The binder in this run covered a patch of the nucleotidyl transferase AbiEii toxin, from a type IV toxin-antitoxin system. That surface is built mostly from loops, edged by short stretches of helix and strand, and it mixes charged side chains with prolines, a leucine and tryptophans.

Target sequence: MIPPRRHLTADVLTVGARYALVLAGECAVRAHGLAPAPKGETPAPAAGAEPLELPGGDDGWARRRRRPRRPRPVEVATQAADPMDRIAAVLRAGLAERGWEVRPVETDPLSARLLVTDPDTGEERTVDVVKETFWRPPVTTDLGPALALEDVIGTKVRALADRGTARDVVDVYLAAPGWTFPDLEEQGRRHAWDALDPADLQSRLEATDLLDDREFTARGLPEDAVPALRRWIRTWADDIAERLLEEEALRPPPEE

Starting binder: DPARRREVRRALNWAARIAERDGYPEPAEEIFEEFEDDPLEQLEALRDYVDRDFVDEALRYIAR

Predicted complex (target, then binder):
């Protein structure tokens, strides 16, 4: 008899339903259809997880993806006020009851990381739980309940301002159609754990000039879309700079 | 410990965002200004605006 398939993401959402866990991070980006469609659509979906496929990749690249890559983390969010160590303990116990091997890695008031091993395959994945503020009700998606699009965008602007990786900026770019720069910034502020200083965001955007184009294409952006991305980044950085100069000009002169 | 202090500041900011979403932006701002360098006093003052279980967890985290 073939054993039942295990679906880590589905099990996390089921066990964590009492805490209203929803998809966040890259899973939520995919759930909203903001990630490029997988080229070739060749592998059957893994239980509860779908790797992001790069747009514009050649057909040979898609076929070579049959070799296992390290599975993506399961990323989930909650706004439950329950202590995070309690949430993590409930997830650990519930996943263990469903046959997963679970080891806690790190827990703090806003986040927890569990290392989860499928005992049948030996495959390891992390489960990341983060407290977020939901400014909109979560939505139902084909991948499960997820952060609303507005909240996904805010968490990605936070990541861009905090880290400024190629992944962070590509994720915001792909989500940004229909948003003004000030609206993106306000949404990022709503989700920021530290102050979201516009000057810091400007510096992160400007620092992307140091990234090779391959940093962006590795995150799924087609090579022919990179010039548009770089123009968009520069436009945003210039817009921040103009607003900061305008604010400085309106500030009263220093008193003597 | 700088890493622990950073995580407590982040917990306070999350509580402030909850308060802001729930209609209390000015009280959260006043608490941060009044107790600027005192995260224990900030946490105690936020008890009125966010879930007490969260505040108690953050206080325990500081005590570790």
């Amino acid at each position: 008899m073939i054993p039942p398939r295990r679906h880590l993401t589905a099990d996390v959402l089921t066990v964590g339903a009492r805490y209203a866990l929803v998809l966040a991070g890259e899973c939520a980006v995919r759930a909203h259809g903001l990630a490029p469609a997988p080229k070739g659509e060749t592998p059957a979906p893994a239980a509860g997880a779908e790797p992001l496929e790069l747009p514009g990749g050649d057909d040979g690249w898609a076929r070579r993806r049959r070799r296992p890559r390290r599975p993506r983390p399961v990323e989930v969010a909650t706004q439950a006020a329950d202590p995070m160590d309690r949430i993590a303990a409930v997830l650990r116990a519930g996943l263990a009851e469903r046959g997963w091997e679970v080891r806690p890695v790190e827990t703090d008031p806003l986040s927890a990381r569990l290392l989860v091993t499928d005992p049948d395959t030996g495959e390891e994945r992390t489960v990341d739980v983060v407290k977020e503020t939901f400014w909109r009700p979560p939505v139902t998606t084909d991948l499960g309940p997820a952060l609303a699009l507005e909240d996904v965008i805010g968490t990605k602007v936070r990541a861009l301002a905090d880290r400024g990786t190629a992944r962070d900026v590509v994720d915001v770019y792909l989500a940004a159609p229909g948003w003004t720069f000030p609206d993106l910034e306000e949404q990022g502020r709503r989700h920021a754990w530290d102050a979201l200083d516009p000057a810091d965001l400007q510096s992160r955007l400007e620092a992307t000039d140091l990234l090779d184009d391959r940093e962006f294409t590795a995150r799924g952006l087609p090579e022919d879309a990179v010039p548009a991305l770089r123009r968009w980044i520069r436009t945003w950085a210039d817009d921040i700079a103009e607003r900061l100069l305008e604010e400085e000009a309106l500030r009263p002169p220093p008193e003597e | 410990d700088p890493a622990r202090r950073r995580e407590v500041r982040r917990a306070l900011n999350w509580a402030a965002r909850i308060a802001e979403r729930d209609g209390y932006p000015e009280p959260a701002e006043e608490i941060f200004e009044e107790f600027e360098d005192d995260p224990l006093e900030q946490l105690e003052a936020l008890r009125d605006y966010v879930d007490r279980d969260f505040v108690d967890e953050a206080l325990r985290y500081i005590a570790r």

All structures and changes in binding described here come from computation, not experiment. The starting design, a 64-residue minibinder, faced the target mainly with its first and fourth helices. Every mutation was in the binder, and residues numbered above 64 belong to the target. Each trial was built on and compared with the incumbent, the best design up to that point.

## Trial 1: positions 10, 20 and 21

The first trial combined R10Y, E20K and R21A. Arg10 had rested on Trp193 and paired with Asp194, Glu20 had paired with Arg189, and Arg21 had hydrogen-bonded to Gln79 and the Phe134 backbone.

The modelled interaction got much weaker, and no reliable pose emerged. Removing so many polar links together may have been the cause.

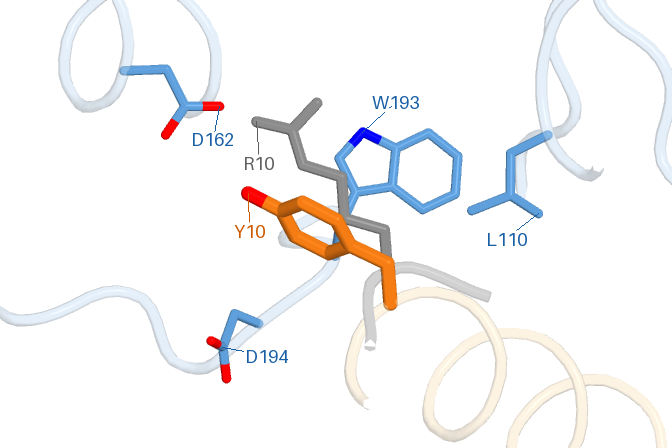
R10Y near the target's Trp193 and Asp194, with the old side chain gray, the new one orange and target residues blue. Each close-up shows one of several predicted models, with close polar atoms joined by dashes; the text follows the consensus of the predictions, so the two can differ.

## Trial 2: positions 10 and 14

R10M and W14M put methionines in place of Arg10 and Trp14. The tryptophan had nestled among Gln79, Leu110, Lys131 and Glu132, hydrogen-bonding to the Glu132 backbone.

This variant could not be placed with confidence either, and its modelled interaction was far weaker. Methionine offers neither a broad ring nor a hydrogen-bond donor, which probably mattered at position 14.

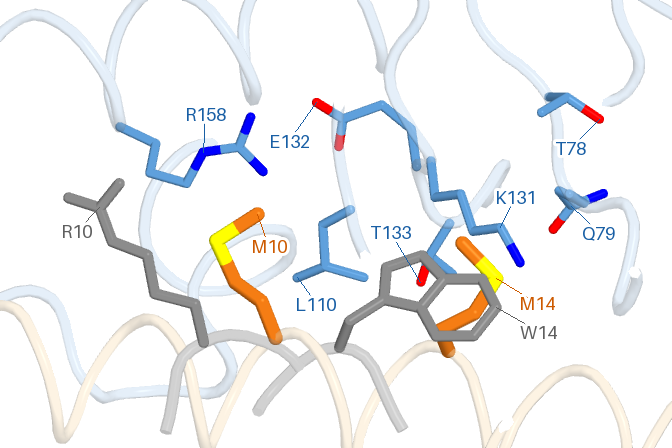
W14M and R10M, with the target's Gln79, Leu110, Lys131 and Glu132.

## Trial 3: positions 10 and 11

R10E reversed the charge beside Trp193 and Asp194, while A11I enlarged an alanine that only grazed Pro109 and Leu110.

The modelled interaction became much stronger, and this design took over as incumbent. Glu10 still lay against Trp193, without the salt bridge, and Ile11 settled onto Pro109 and Leu110. Elsewhere, Arg6 paired with Asp162. Filling space over a hydrophobic patch is an appealing explanation, though neither mutation was tried alone.

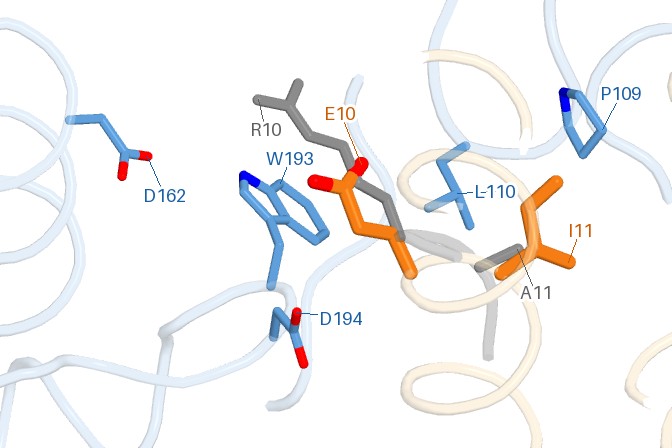
R10E and A11I beside the target's Pro109, Leu110, Trp193 and Asp194.

## Trial 4: positions 17, 51 and 57

Next came R17K, D51S and E57K. Arg17 had hydrogen-bonded to the backbone of Arg190 and Ala192, Asp51 had touched Ala81, and Glu57 had bonded to the backbone of Met84 and Asp85.

The result was a far weaker modelled interaction. Ser51 stayed on Ala81 and Lys57 gained a salt bridge with Asp85, but neither lysine kept the backbone bonds. Lysine's single amine may be a poor substitute for the branched tip of Arg17.

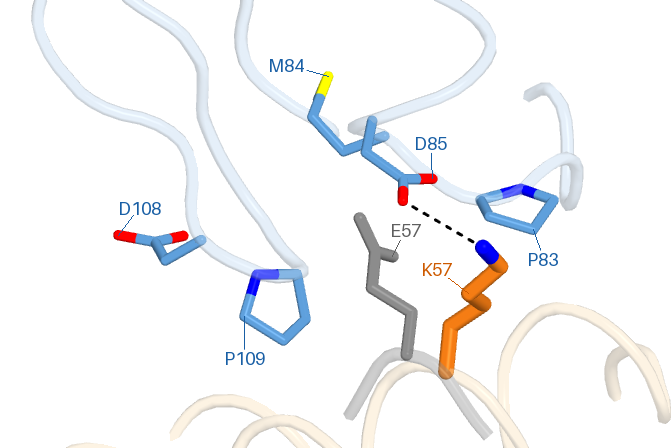
E57K alongside the target's Pro83, Met84 and Asp85.

## Trial 5: positions 10, 14 and 57

E10Q, W14Y and E57G altered the glutamate on Trp193, the tryptophan bonded to Glu132, and the glutamate spanning Pro83 to Asp85.

The modelled interaction was essentially unchanged, so the incumbent stayed. Gln10 added a hydrogen bond to Asp194, Tyr14 kept touching Leu110, Lys131 and Glu132, and Gly57 made no lasting contact. Another aromatic ring seemed tolerable at 14, and Glu57 looked dispensable, although gains could have masked losses.

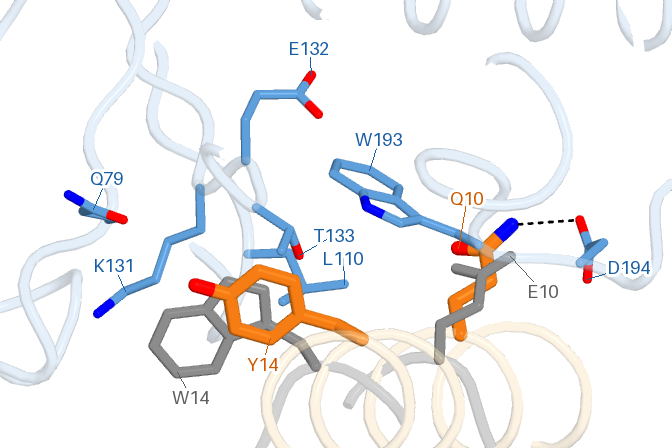
W14Y and E10Q among the target's Leu110, Lys131, Glu132, Trp193 and Asp194.

## Trial 6: positions 9 and 57

R9Y replaced an arginine paired with Asp194, and E57Y replaced the glutamate bonded to the Met84 and Asp85 backbone.

The modelled interaction weakened sharply. The binder shifted, with Tyr9 off the target and Tyr57 touching only Pro83. Since glycine had been tolerated at 57, the new ring's bulk or the lost link to Asp194 was a likelier cause than the missing glutamate.

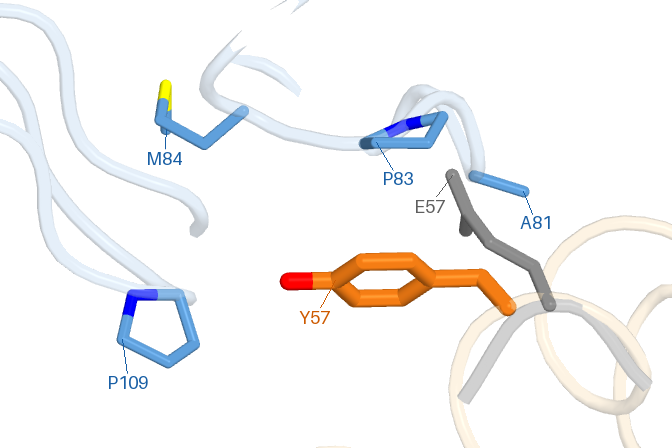
E57Y near the target's Pro83 and Met84, with the old binder overlaid on the new pose.

## Trial 7: positions 17, 21 and 54

This trial made R17E, R21S and F54Y. Arg17 and Arg21 had both bonded to target backbone, the latter at Gln79, while Phe54 had sat among Pro83, Pro109 and Lys131.

A much weaker modelled interaction followed, with no trustworthy pose. Glutamate cannot donate hydrogen bonds to backbone carbonyls as arginine does, which may explain part of the loss. The tyrosine's effect could not be separated out.

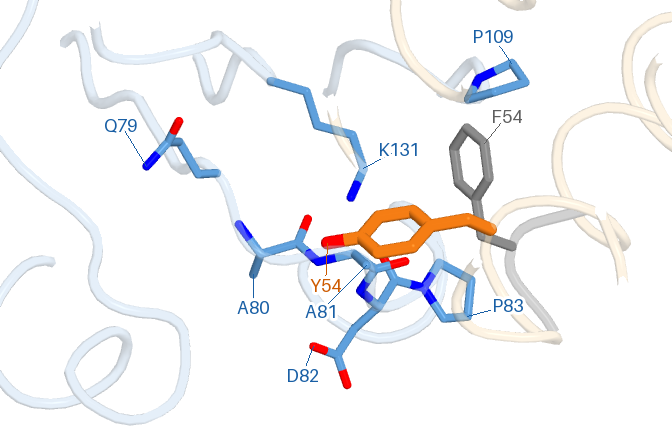
F54Y by the target's Pro83, Pro109 and Lys131, with the variant overlaid on the earlier pose.

## Trial 8: positions 18 and 21

I18A trimmed a side chain that brushed Gln79, Ala81 and Thr133, and R21H exchanged the arginine bonded to Gln79.

The modelled interaction got weaker. Ala18 lost touch with the target, His21 only skimmed Gln79, and Trp14 lost its hydrogen bond. The shorter side chains apparently lacked the reach for this edge of the site.

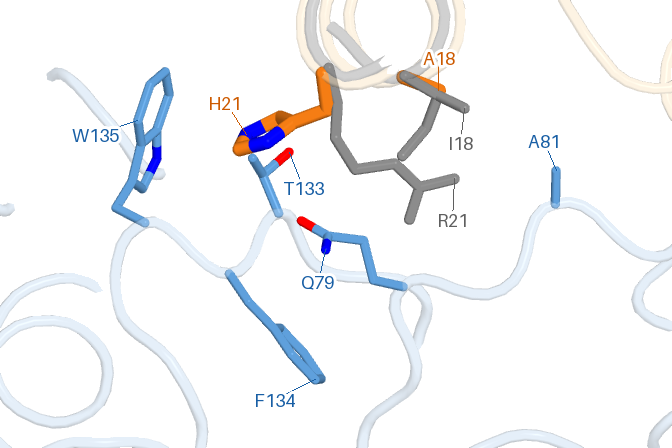
R21H and I18A facing the target's Gln79, Ala81 and Thr133.

## Trial 9: positions 18, 21 and 60

I18M and R21Q revisited the same pair near Gln79, joined by R60Y at an arginine salt-bridged to Asp85.

Again the modelled interaction weakened. Met18 lay against Gln79 and Thr133, and Gln21 reached Phe134 and Trp135, but Tyr60 found no partner. The new contacts may not have repaid the loss of the salt bridge and of Trp14's hydrogen bond.

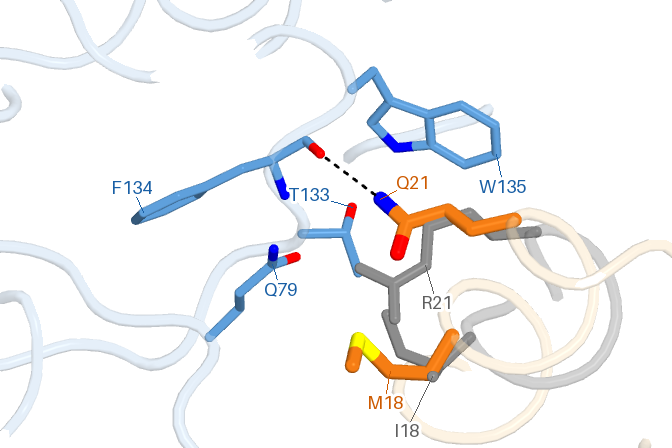
R21Q and I18M with the target's Gln79, Thr133, Phe134 and Trp135, the old binder overlaid on the new pose.

## Trial 10: positions 11, 17 and 60

I11K, R17I and R60A changed the isoleucine on Pro109 and Leu110, the arginine bonded to Arg190 and Ala192, and the arginine paired with Asp85.

The modelled interaction came out far weaker, and the binder's placement was uncertain. A charge over the hydrophobic patch and a nonpolar group facing backbone carbonyls were both plausible mismatches.

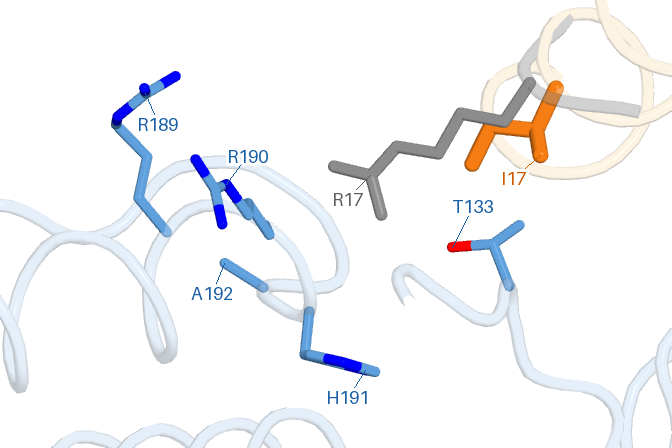
R17I near the target's Thr133, Arg190 and Ala192, with the variant overlaid on the earlier pose.

## Trial 11: positions 51 and 53

D51L made the loop residue on Ala81 hydrophobic. D53E lengthened an aspartate that had touched Pro83 and paired with Arg86.

These mutations left the modelled interaction much weaker. The pose moved, Leu51 came away from the target, and Glu53 merely brushed Ala81. The salt bridge vanished although the charge was kept, suggesting that side-chain length mattered here.

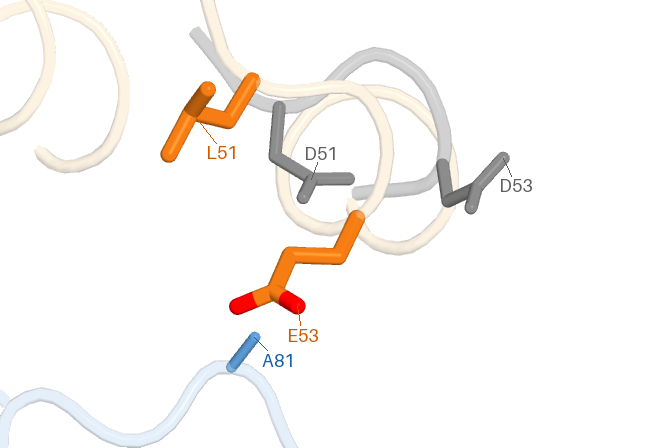
D53E and D51L near the target's Ala81, with the old binder overlaid on the new pose.

## Trial 12: positions 7, 13 and 20

E7F, N13T and E20I all fell in the first helix. Neither glutamate had a stable contact in the incumbent, while Asn13 had hydrogen-bonded to the Trp193 backbone.

The modelled interaction grew stronger, making this the new incumbent. Phe7 covered Asp108, Pro109 and Leu110, Thr13 kept the hydrogen bond while also leaning on Trp193, and Ile20 stayed clear of the target. Extra nonpolar contact at 7 and 13 probably helped, though their shares were unknown.

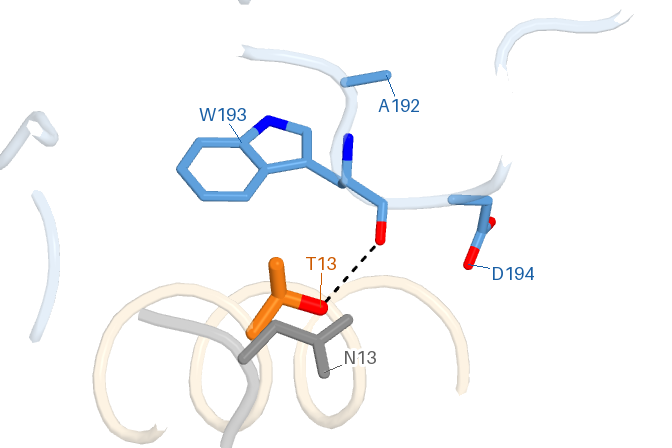
N13T beside the target's Ala192, Trp193 and Asp194.

## Trial 13: positions 6 and 51

R6K swapped the arginine paired with Asp162. D51N neutralized the aspartate that touched Ala81 and sat near the negative Asp82.

There was little change in the modelled interaction, and neither mutation was kept. Lys6 lost the salt bridge, while Asn51 stayed on Ala81 without the repulsion. The effects may have cancelled, or both may have been small.

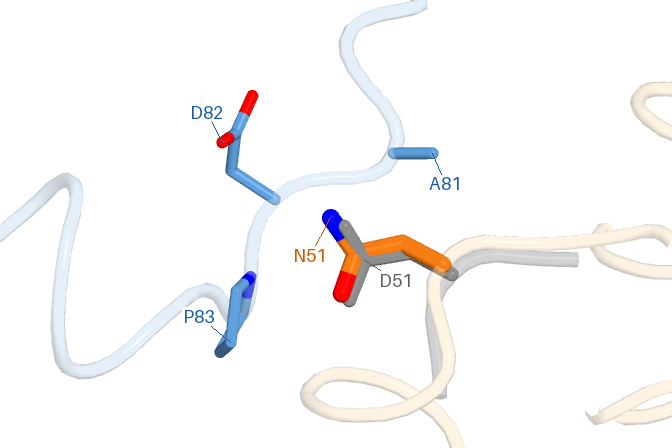
D51N next to the target's Ala81, Asp82 and Pro83.

## Trial 14: positions 21, 51 and 60

R21S, D51E and R60K replaced residues that now touched Gln79 lightly, Ala81 more closely and Asp85 lightly.

The modelled interaction became far weaker. Glu51 remained on Ala81, Ser21 and Lys60 held no contacts, and Phe54 slipped off Pro83. These modest changes did not readily explain so large a drop.

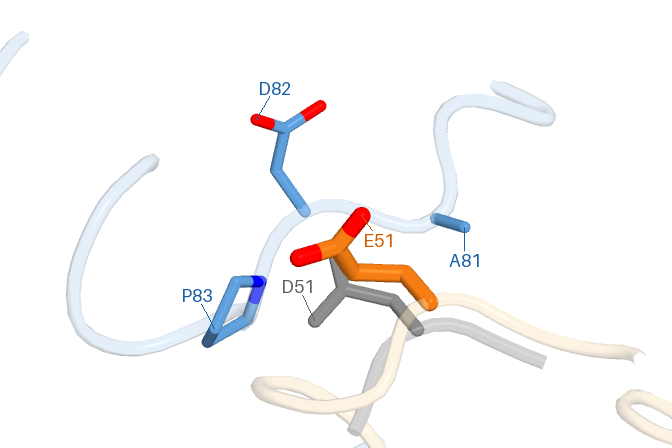
D51E next to the target's Ala81, Asp82 and Pro83.

## Trial 15: positions 6, 10 and 21

R6Y, E10P and R21P changed the first helix's contacts with Asp162, Trp193 and Gln79, respectively.

A large weakening of the modelled interaction resulted. Pro10 still met Trp193, but Tyr6 and Pro21 had no steady partners, and Phe54 again left Pro83. Proline lacks the backbone NH that helices rely on, so it may have strained this one.

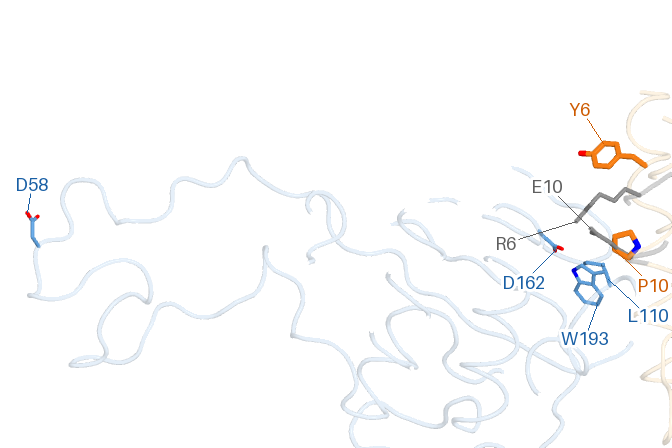
E10P and R6Y with the target's Leu110, Asp162 and Trp193.

## Trial 16: positions 10, 18 and 54

E10K, I18L and F54L altered the glutamate on Trp193, the isoleucine skirting Gln79 and Ala81, and the phenylalanine among Pro83, Pro109 and Lys131.

The modelled interaction turned much weaker. Lys10 and Leu18 roughly matched their predecessors, but Leu54 only grazed Ala81, and Phe7 lost Leu110. Leucine was probably unable to fill the space the ring had occupied.

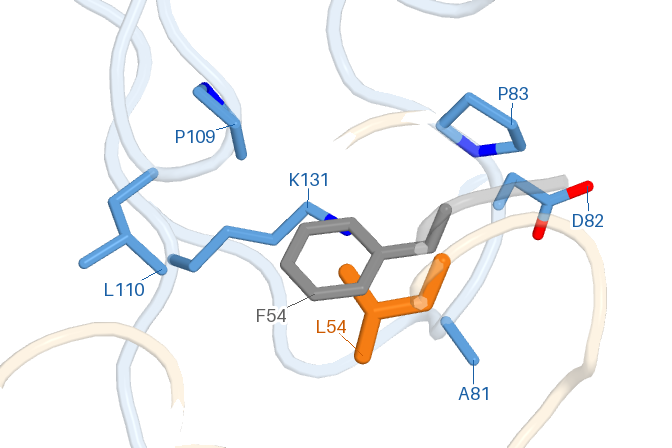
F54L amid the target's Ala81, Pro83, Pro109 and Lys131.

## Trial 17: positions 9, 44 and 51

R9K replaced the arginine salt-bridged to Asp194, E44R reversed a third-helix charge with no steady target contact, and D51N again neutralized the aspartate near Asp82.

This time the modelled interaction got stronger, and all three mutations were kept. Lys9 lay against Asp194 without a salt bridge, Arg44 stayed off the target, and Asn51 held Ala81. Less repulsion from the target's acidic residues may have helped, but D51N had brought no net gain in trial 13, and the contacts left the cause unclear.

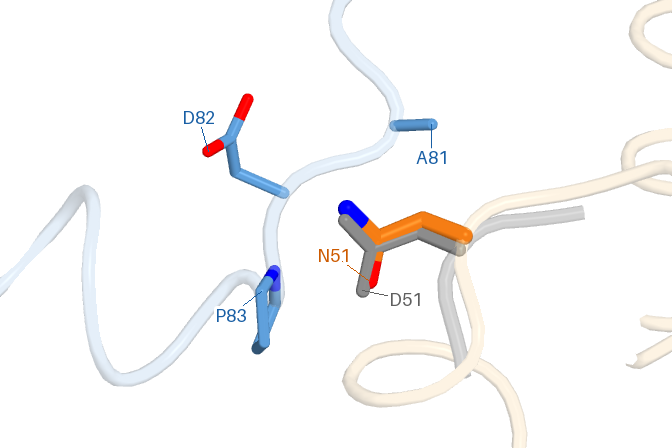
D51N with the target's Ala81, Asp82 and Pro83.

## What the target wants

The design from trial 17 was the best overall, with a confidently predicted interface and a far stronger modelled interaction than the start. It carried E7F, R9K, R10E, A11I, N13T, E20I, E44R and D51N.

Final binder: DPARRRFVKEILTWAARIAIRDGYPEPAEEIFEEFEDDPLEQLRALRDYVNRDFVDEALRYIAR

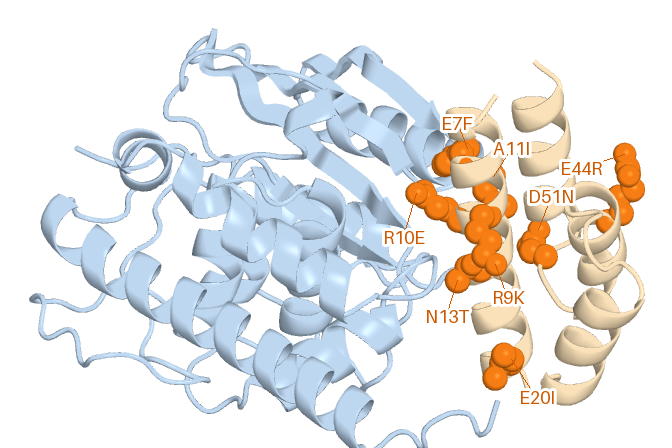
The final complex, with the target pale blue, the binder pale orange and side chains that differ from the start as orange spheres.

The predictions favored hydrophobic cover for the target's Pro109 and Leu110, supplied by the binder's Phe7, Ile11 and Phe54, with an aromatic ring at 14 reaching toward Lys131 and Glu132. Around this core they favored hydrogen bonds to target backbone: Thr13 to Trp193, Arg17 to the stretch from Arg190 to Ala192, and Arg21 to Gln79. Glutamate or glutamine suited position 10, a positive side chain suited 9, aspartate or asparagine suited 51, and Asp53 fitted against Arg86.

Because mutations came in groups, the warnings are tentative. Every variant that replaced Arg17, Arg21 or Phe54 was predicted to bind more weakly. The predictions also went against proline in the first helix, a charge at 11, longer side chains at 51 and 53, and lysine or tyrosine at 57.